# Refining a helical minibinder against a Streptomyces STAS domain

The target is a STAS domain-containing protein from an unclassified Streptomyces, and the binder is a 64-residue miniprotein.

Target sequence: MANGWTVVEANEEVDMAFAPLVQAAVVRRLAEGQRHFVLDLCGTRFLDSMGLGMIVAITKHIKTGHGSLRIACADKWLLRVFSLGGLRHVYSFHDSVEQAIAQSPGTSTWPVRSATGHS

Starting design: PPPWARGMSPAERAELFRELHRRSNEAFRLGRRYHDAGDDERAERALREQRRYVVMMFEIEAAN

Co-folded model of the target and the binder:
């Protein structure tokens, strides 16, 4: 753990073979009492539909456990892929793991939509 | 099950899922090429195609 965060490092390609391993690791860490996660995509160059599904699935698990999730990712194309279905605004995105863990989880909240008075 | 998948056997849904997976991956790679070339309109079109395939894959999973 780093500054209260559990960092889960993804592979260069997050696909059908790898995505279940990441999901299982998150579920195990939740069962161990960990609640605040950083998904490290900084080394990731490919994210298929199974990888996206994994991210949605771990989001549900973490929210059910009253935890938080940040994503470390600086690849501009991957960030556009997160725009699929509005996922870009669901998570706090950071250019590096170091930036993602700089603030302890005690200040972390899920991002909120800005539609409540601003667009 | 989604309306477009009614009457499909589990084997047929699995085959369609694999084809949608291939198409979504192709759209991802094509979109990256357009994005890197600065062709935002074609990159956005590829992204919408990828989204369509990914949504269908999630609908198949929900029906299982």
């Amino acid at each position: 753990m780093a500054n209260g965060w559990t960092v889960v490092e993804a592979n260069e390609e997050v696909d059908m073979a790898f995505a279940p391993l990441v999901q299982a690791a998150v579920v195990r860490r939740l069962a161990e009492g960990q609640r605040h996660f950083v998904l490290d995509l900084c080394g990731t160059r490919f994210l298929d539909s199974m990888g996206l599904g994994m991210i949605v699935a771990i989001t549900k698990h973490i929210k059910t456990g009253h935890g938080s999730l940040r994503i470390a990712c600086a690849d501009k194309w991957l960030l556009r892929v997160f725009s699929l279905g509005g996922l870009r605004h669901v998570y706090s995105f950071h250019d590096s793991v170091e930036q993602a863990i700089a603030q302890s989880p005690g200040t972390s909240t899920w991002p909120v939509r800005s539609a409540t008075g601003h667009s | 099950p989604p309306p477009w998948a009614r009457g499909m056997s589990p084997a047929e849904r699995a085959e369609l899922f694999r084809e949608l997976h291939r198409r979504s991956n192709e759209a991802f790679r094509l979109g990256r090429r357009y994005h890197d070339a600065g062709d935002d309109e074609r990159a956005e079109r590829a992204l919408r195609e990828q989204r369509r395939y990914v949504v269908m894959m999630f609908e198949i999973e929900a029906a299982n």

The starting design lays two helices against the target. On the first, His21, Asn25, Phe28 and Arg29 cover the target's loops around Met16, Phe46 and Asp48, while Phe28, Arg32 and His35 meet target Trp77. On the second, Asp40 and Glu44 pair with target Arg80, Leu47 and Arg51 rest on the same target helix, and Val54, Met57 and Phe58 reach another helix at target Ser49 and Gly53.

All structures and outcomes here are computed predictions, not measurements, and real binding may differ. Each candidate is made from and compared with the parent sequence, meaning the best design so far.

1. The first candidate changes glutamine 50 to threonine. The glutamine, on the binder's second helix, only grazes target Leu47, Leu52 and Val81. Predicted affinity for the target worsens, and the parent sequence stays. The candidate cannot be placed on the target with confidence, so its contacts are unknown. Threonine is shorter and branches next to the backbone, which may cost both reach and helix stability.

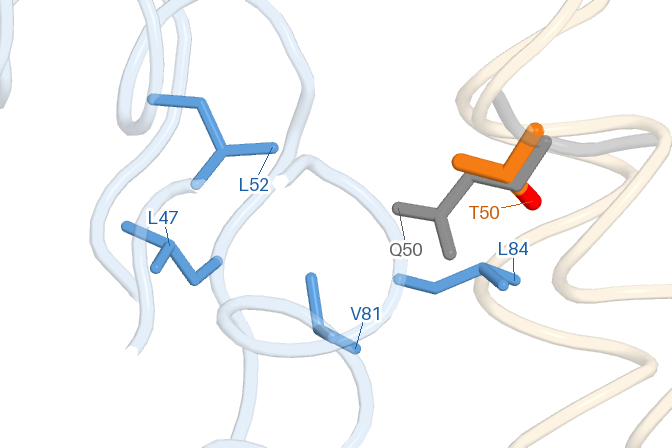
Glutamine 50 to threonine, with the old side chain in gray, the new one in orange, and target Leu47, Leu52, Val81 and Leu84 in blue. The close-ups each come from a single predicted structure, whose polar contacts are dashed; the discussion ignores those that don't recur across predictions.

2. This candidate changes aspartate 40 to asparagine, arginine 51 to histidine and phenylalanine 58 to valine, all on the second helix. In the parent, Asp40 forms a salt bridge with target Arg80, Arg51 leans on target Leu84, and Phe58 covers target Gly53. When these changes are introduced, predicted binding is weakened, and they are dropped. No reliable binding arrangement emerges. Losing a charge pair and shrinking two contacting side chains could each contribute, but their effects cannot be separated.

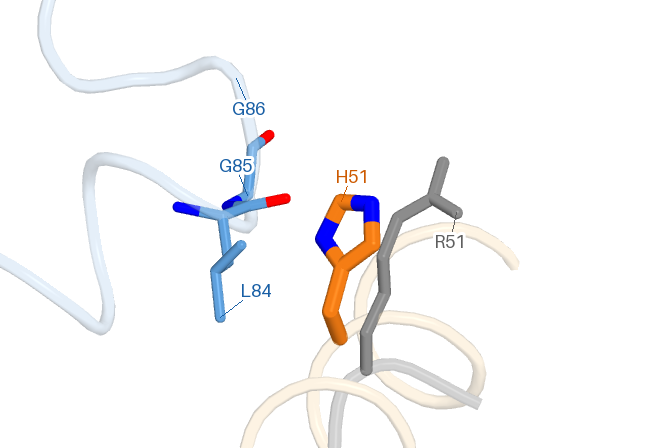
Arginine 51 to histidine, shown with target Leu84, Gly85 and Gly86.

3. On the first helix, the change is arginine 29 to tyrosine. The arginine lies against the ring of target Phe46. For this change, modelled binding is lower, so the arginine remains. Tyr29 only skims target Arg45 and Phe46. Some contacts appear elsewhere, including binder Ala43 with target Trp77, but binder His21 loses its hydrogen bond to target Asp48 and binder Phe17 leaves target Met50. A rigid ring may fit here less easily than a flexible chain, shifting the helix.

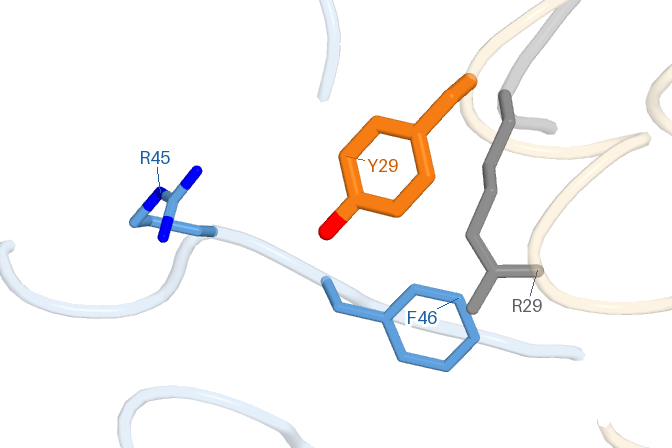
Arginine 29 to tyrosine, beside target Arg45 and Phe46.

4. Next comes phenylalanine 28 to aspartate. This first-helix ring nestles among target Phe46, Trp77, Leu78 and Val81. Introduced into the parent sequence, the change produces a large loss in predicted binding and is discarded. The modelled complex is too uncertain to read contacts from. The likely cause is that a large nonpolar ring gives way to a small charged group, which is costly to take out of water and bury among hydrophobic side chains.

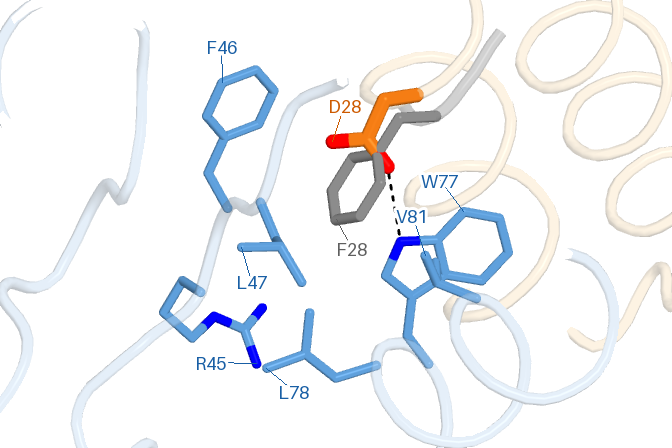
Phenylalanine 28 to aspartate, with target Phe46, Trp77, Leu78 and Val81 among the residues drawn.

5. Near the end of the second helix, this candidate changes methionine 57 to glutamine. The methionine rests against target Ser49. Predicted affinity improves, and the candidate becomes the parent sequence. Gln57 forms a hydrogen bond with that serine. Glutamine has about the reach of methionine but ends in an amide, so the gain probably comes from giving a polar target residue a polar partner.

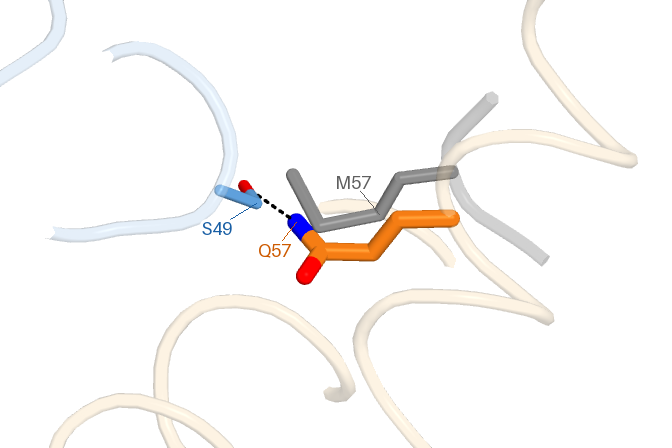
Methionine 57 to glutamine, next to target Ser49.

6. The changes here are glutamate 44 to arginine, arginine 51 to lysine and glutamate 61 to glutamine. Along the second helix, Glu44 makes a salt bridge with target Arg80, Arg51 contacts target Leu84, and Glu61 brushes target Met50. When all three are introduced, computed binding is essentially unchanged, and the parent is kept. Arg44 hardly meets target Arg80, while Lys51 and Gln61 behave like their predecessors. The salt bridge seems dispensable in this setting, unless the other changes offset its loss.

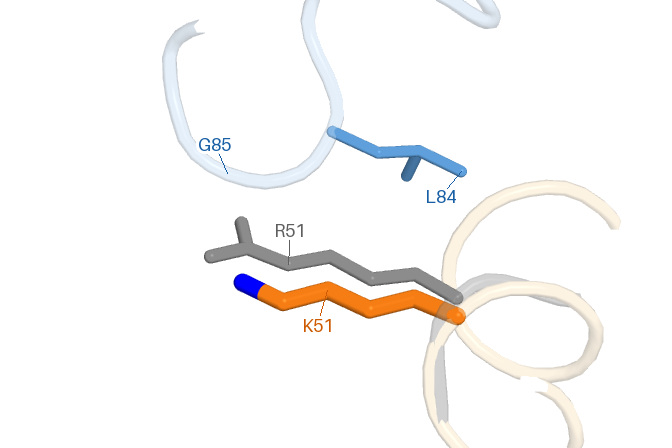
Arginine 51 to lysine, with target Leu84 and Gly85.

7. This candidate combines phenylalanine 28 to tryptophan, leucine 47 to aspartate and glutamate 61 to aspartate. Phe28 sits among target Arg45, Phe46, Trp77, Leu78 and Val81, with a backbone hydrogen bond to Trp77. Binder Leu47 touches target Trp77, Arg80, Val81 and Leu84, and Glu61 just reaches target Met50. For this combination, predicted binding is far lower, and nothing is carried forward. The binder has no dependable placement. An oversized ring, a charge against nonpolar surface, or both could be responsible.

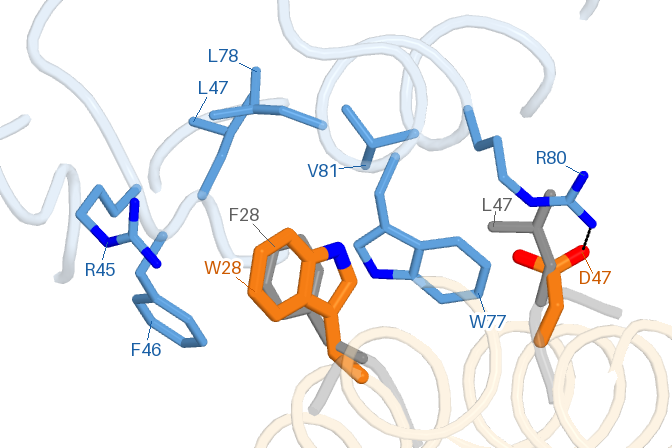
Phenylalanine 28 to tryptophan and leucine 47 to aspartate, with target residues including Phe46, Trp77, Arg80 and Val81.

8. The next change is phenylalanine 58 to tryptophan, where the second helix lies over target Ser49 and Gly53. Introduced into the parent sequence, it produces a gain in predicted binding and is adopted. Trp58 still covers target Gly53, adds contact with target Leu52, and hydrogen bonds to the backbone of target Ser49. Glycine leaves room for a broad ring, and tryptophan has an NH donor that phenylalanine lacks. Both features plausibly help.

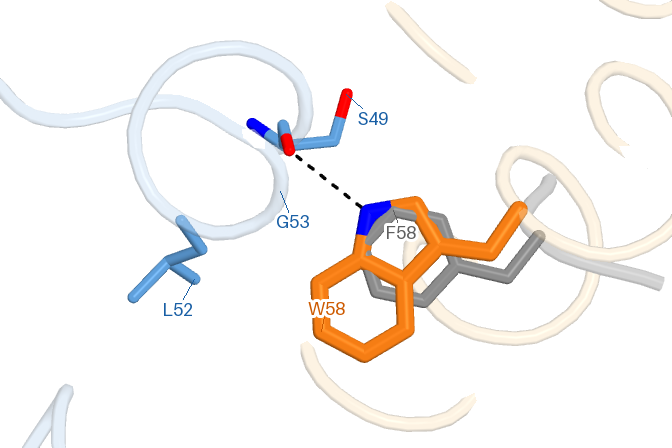
Phenylalanine 58 to tryptophan, with target Ser49, Leu52 and Gly53.

9. This candidate changes glutamine 57 to serine. The glutamine is hydrogen bonded to target Ser49. Expected affinity worsens, so Gln57 stays. Ser57 makes only glancing contact with the target serine, and the hydrogen bond is gone. Polarity alone appears insufficient, since the side chain must also be long enough to span the gap.

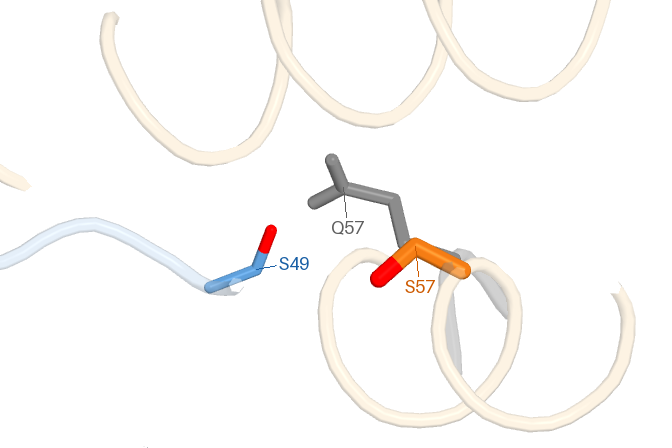
Glutamine 57 to serine, opposite target Ser49.

10. Three second-helix changes come together: glutamate 44 to aspartate, glutamine 50 to tyrosine and arginine 51 to leucine. In the parent, Glu44 pairs with target Arg80, and Gln50 and Arg51 both touch target Leu84. When they are introduced, modelled binding is improved, giving a new parent sequence. Asp44 keeps the salt bridge and meets target Leu84. Tyr50 hydrogen bonds to the backbone of target Leu47 and contacts target Leu52, while Leu51 covers target Leu84 and Gly85. Together these may outweigh what is lost: binder Phe28's backbone bond to target Trp77 and contact with target Val81, and binder His35's bond to target Arg80.

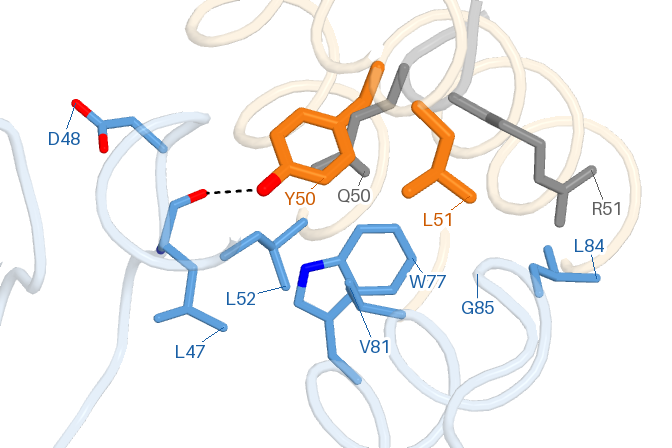
Glutamine 50 to tyrosine and arginine 51 to leucine, with target residues including Leu47, Leu52, Leu84 and Gly85.

11. This candidate changes phenylalanine 28 to leucine, aspartate 44 to methionine and glutamine 57 to histidine. Phe28 contacts target Arg45, Phe46, Trp77 and Leu78, Asp44 pairs with target Arg80, and Gln57 bonds to target Ser49. For this set, predicted binding is much lower, and the parent stands. Leu28 touches target Phe46 and Asp48 instead, Met44 meets target Arg80 without a charge pair, and His57 only grazes target Met50. New polar contacts form elsewhere, but binder Tyr50 switches backbone partner and Trp58 loses its hydrogen bond, suggesting that the whole interface slips.

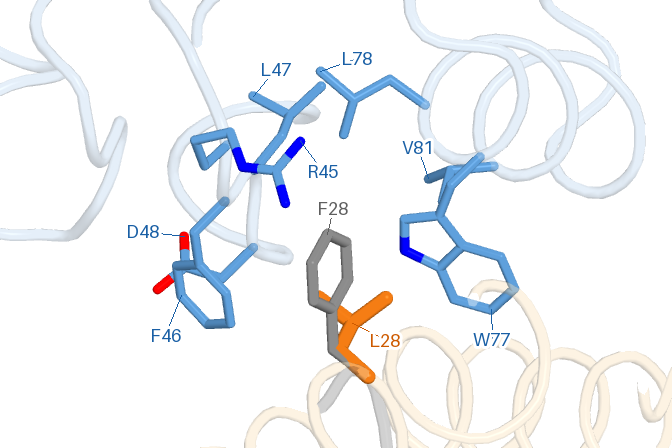
Phenylalanine 28 to leucine, with target residues including Phe46, Asp48, Trp77 and Leu78.

12. Early in the first helix, the change is glutamate 12 to glutamine. The glutamate has no lasting contact with the target. Introduced into the parent sequence, it produces no net change in computed binding and is not kept. Gln12 also stays clear of the target, which probably explains why removing the charge matters so little.

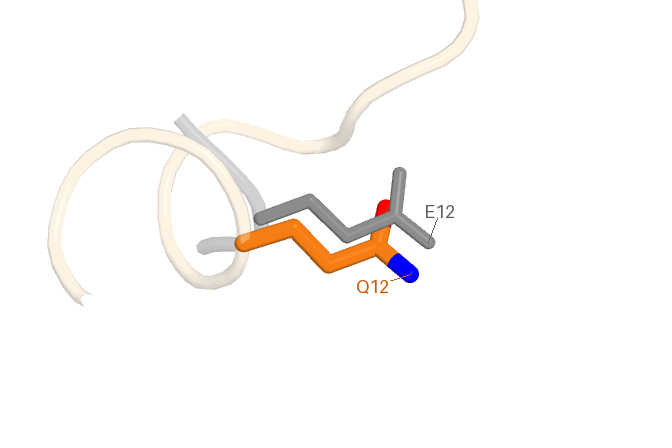
Glutamate 12 to glutamine, with no target residue near enough to draw.

13. Next is arginine 32 to lysine. This first-helix arginine hydrogen bonds to the backbone of target Arg45, forms a salt bridge with target Asp75 and lies along target Trp77. Predicted affinity is roughly maintained, and the parent keeps its arginine. Lys32 retains only the tryptophan contact, so the contacts alone do not explain the result. Perhaps the lost polar bonds are worth little more than the bonds to water that replace them.

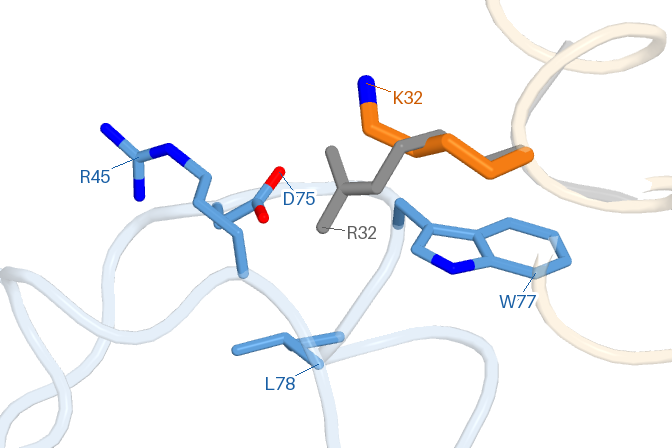
Arginine 32 to lysine, with target Arg45, Asp75, Trp77 and Leu78.

14. This candidate changes histidine 21 to arginine, tyrosine 50 to glutamine and tryptophan 58 to tyrosine. His21 touches target Met16 and bonds to target Asp48. Tyr50 and Trp58 bond to the target backbone at Leu47 and Ser49 respectively, and both contact target Leu52. When the three are introduced, predicted binding is greatly weakened, and all are dropped. Arg21 and Gln50 keep only faint contacts, and Tyr58 has no persistent one. Losing hydrogen bonds and close packing on both helices at once is the likely cause.

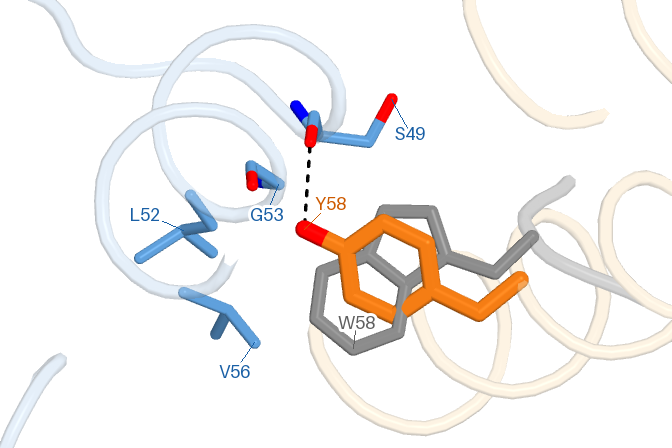
Tryptophan 58 to tyrosine, with target Ser49, Leu52, Gly53 and Val56.

15. The change here is aspartate 40 to serine. Although Asp40 pairs with target Arg80 in the starting design, it has no stable target contact in the current parent. For this change, modelled binding is steady, and the parent is retained. Ser40 is likewise unengaged, and binder Arg48 now lies near the similarly charged target Arg80. With Asp44 supplying the salt bridge, an acid at position 40 seems unnecessary.

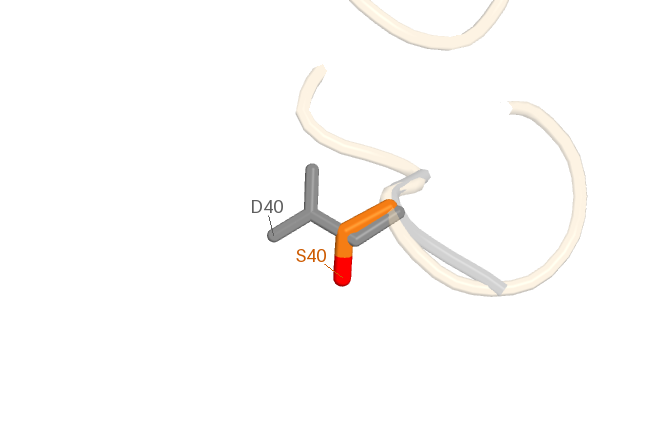
Aspartate 40 to serine, with no target residue within drawing range.

16. At the far end of the second helix, this candidate changes glutamate 61 to leucine. The glutamate only brushes target Met50. Introduced into the parent sequence, the leucine makes no real difference to predicted binding and is not adopted. Leu61 does settle against the methionine, but a nonpolar contact at the rim may bury too little surface to matter.

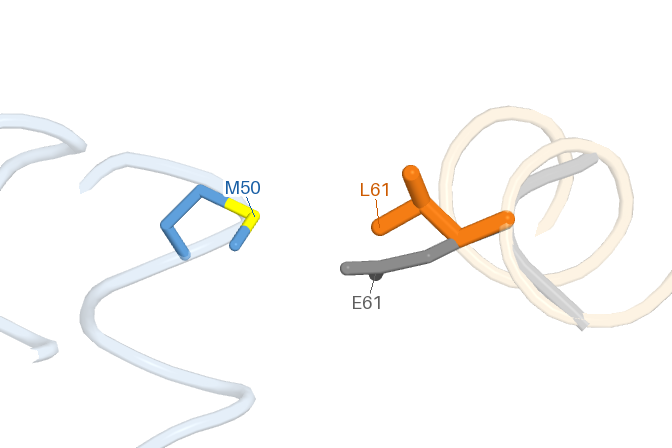
Glutamate 61 to leucine, beside target Met50.

17. This candidate changes glutamate 15 to arginine, histidine 21 to phenylalanine and leucine 47 to alanine. Glu15 has no regular target contact, His21 touches target Met16 and bonds to target Asp48, and binder Leu47 meets target Trp77, Arg80, Val81 and Leu84. Predicted affinity improves, and all three are kept. Arg15 stays unengaged, Phe21 lies against the histidine's partners without the hydrogen bond, and Ala47 touches only target Trp77. Binder Tyr50 gains contact with target Val81 and binder Arg32 with target Arg45, while binder Arg48 nears target Arg80. The smaller alanine may let its neighbours settle closer, but the contacts do not clearly explain the gain or single out one change.

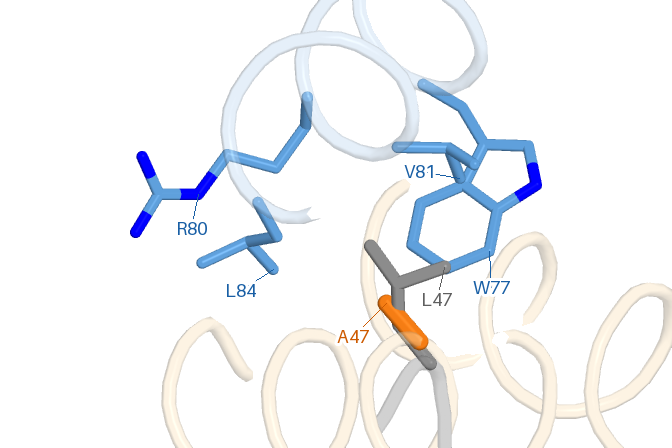
Leucine 47 to alanine, with target Trp77, Arg80, Val81 and Leu84.

Candidate 17 is the best design overall and is predicted to bind far better than the start. It carries Gln57 from candidate 5, Trp58 from candidate 8, and Asp44, Tyr50 and Leu51 from candidate 10, along with its own Arg15, Phe21 and Ala47.

Final design: PPPWARGMSPAERARLFRELFRRSNEAFRLGRRYHDAGDDERADRAAREYLRYVVMQWEIEAAN

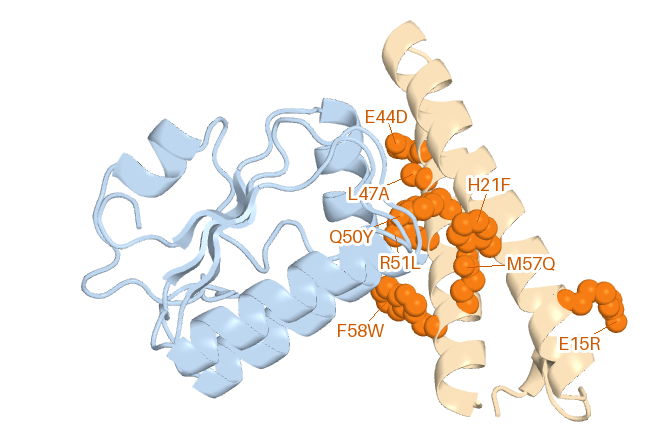
The final complex, with the target in pale blue, the binder in pale orange, and side chains that differ from the start as orange spheres.

On the binder's first helix, the predictions favor phenylalanine at position 28, set against target Phe46, Trp77 and Leu78. Aspartate there is strongly disfavored, and leucine and tryptophan appear only in combinations that fare much worse. Arginine is preferred to tyrosine at 29, position 32 accepts arginine or lysine along target Trp77, and position 21 accommodates a histidine or phenylalanine ring over target Met16 and Asp48.

On the second helix, the clearest preferences are glutamine at 57, polar and long enough to reach target Ser49, and tryptophan at 58, which combines broad packing with a bond to the target backbone. Tyrosine at 50, leucine at 51, aspartate at 44 and alanine at 47 are favored as members of groups, while the changes tried alone at 12, 40 and 61 make little difference. The predictions argue against threonine at 50, a short side chain at 57, and acidic residues facing the target's hydrophobic patch, clearly at 28 and possibly at 47.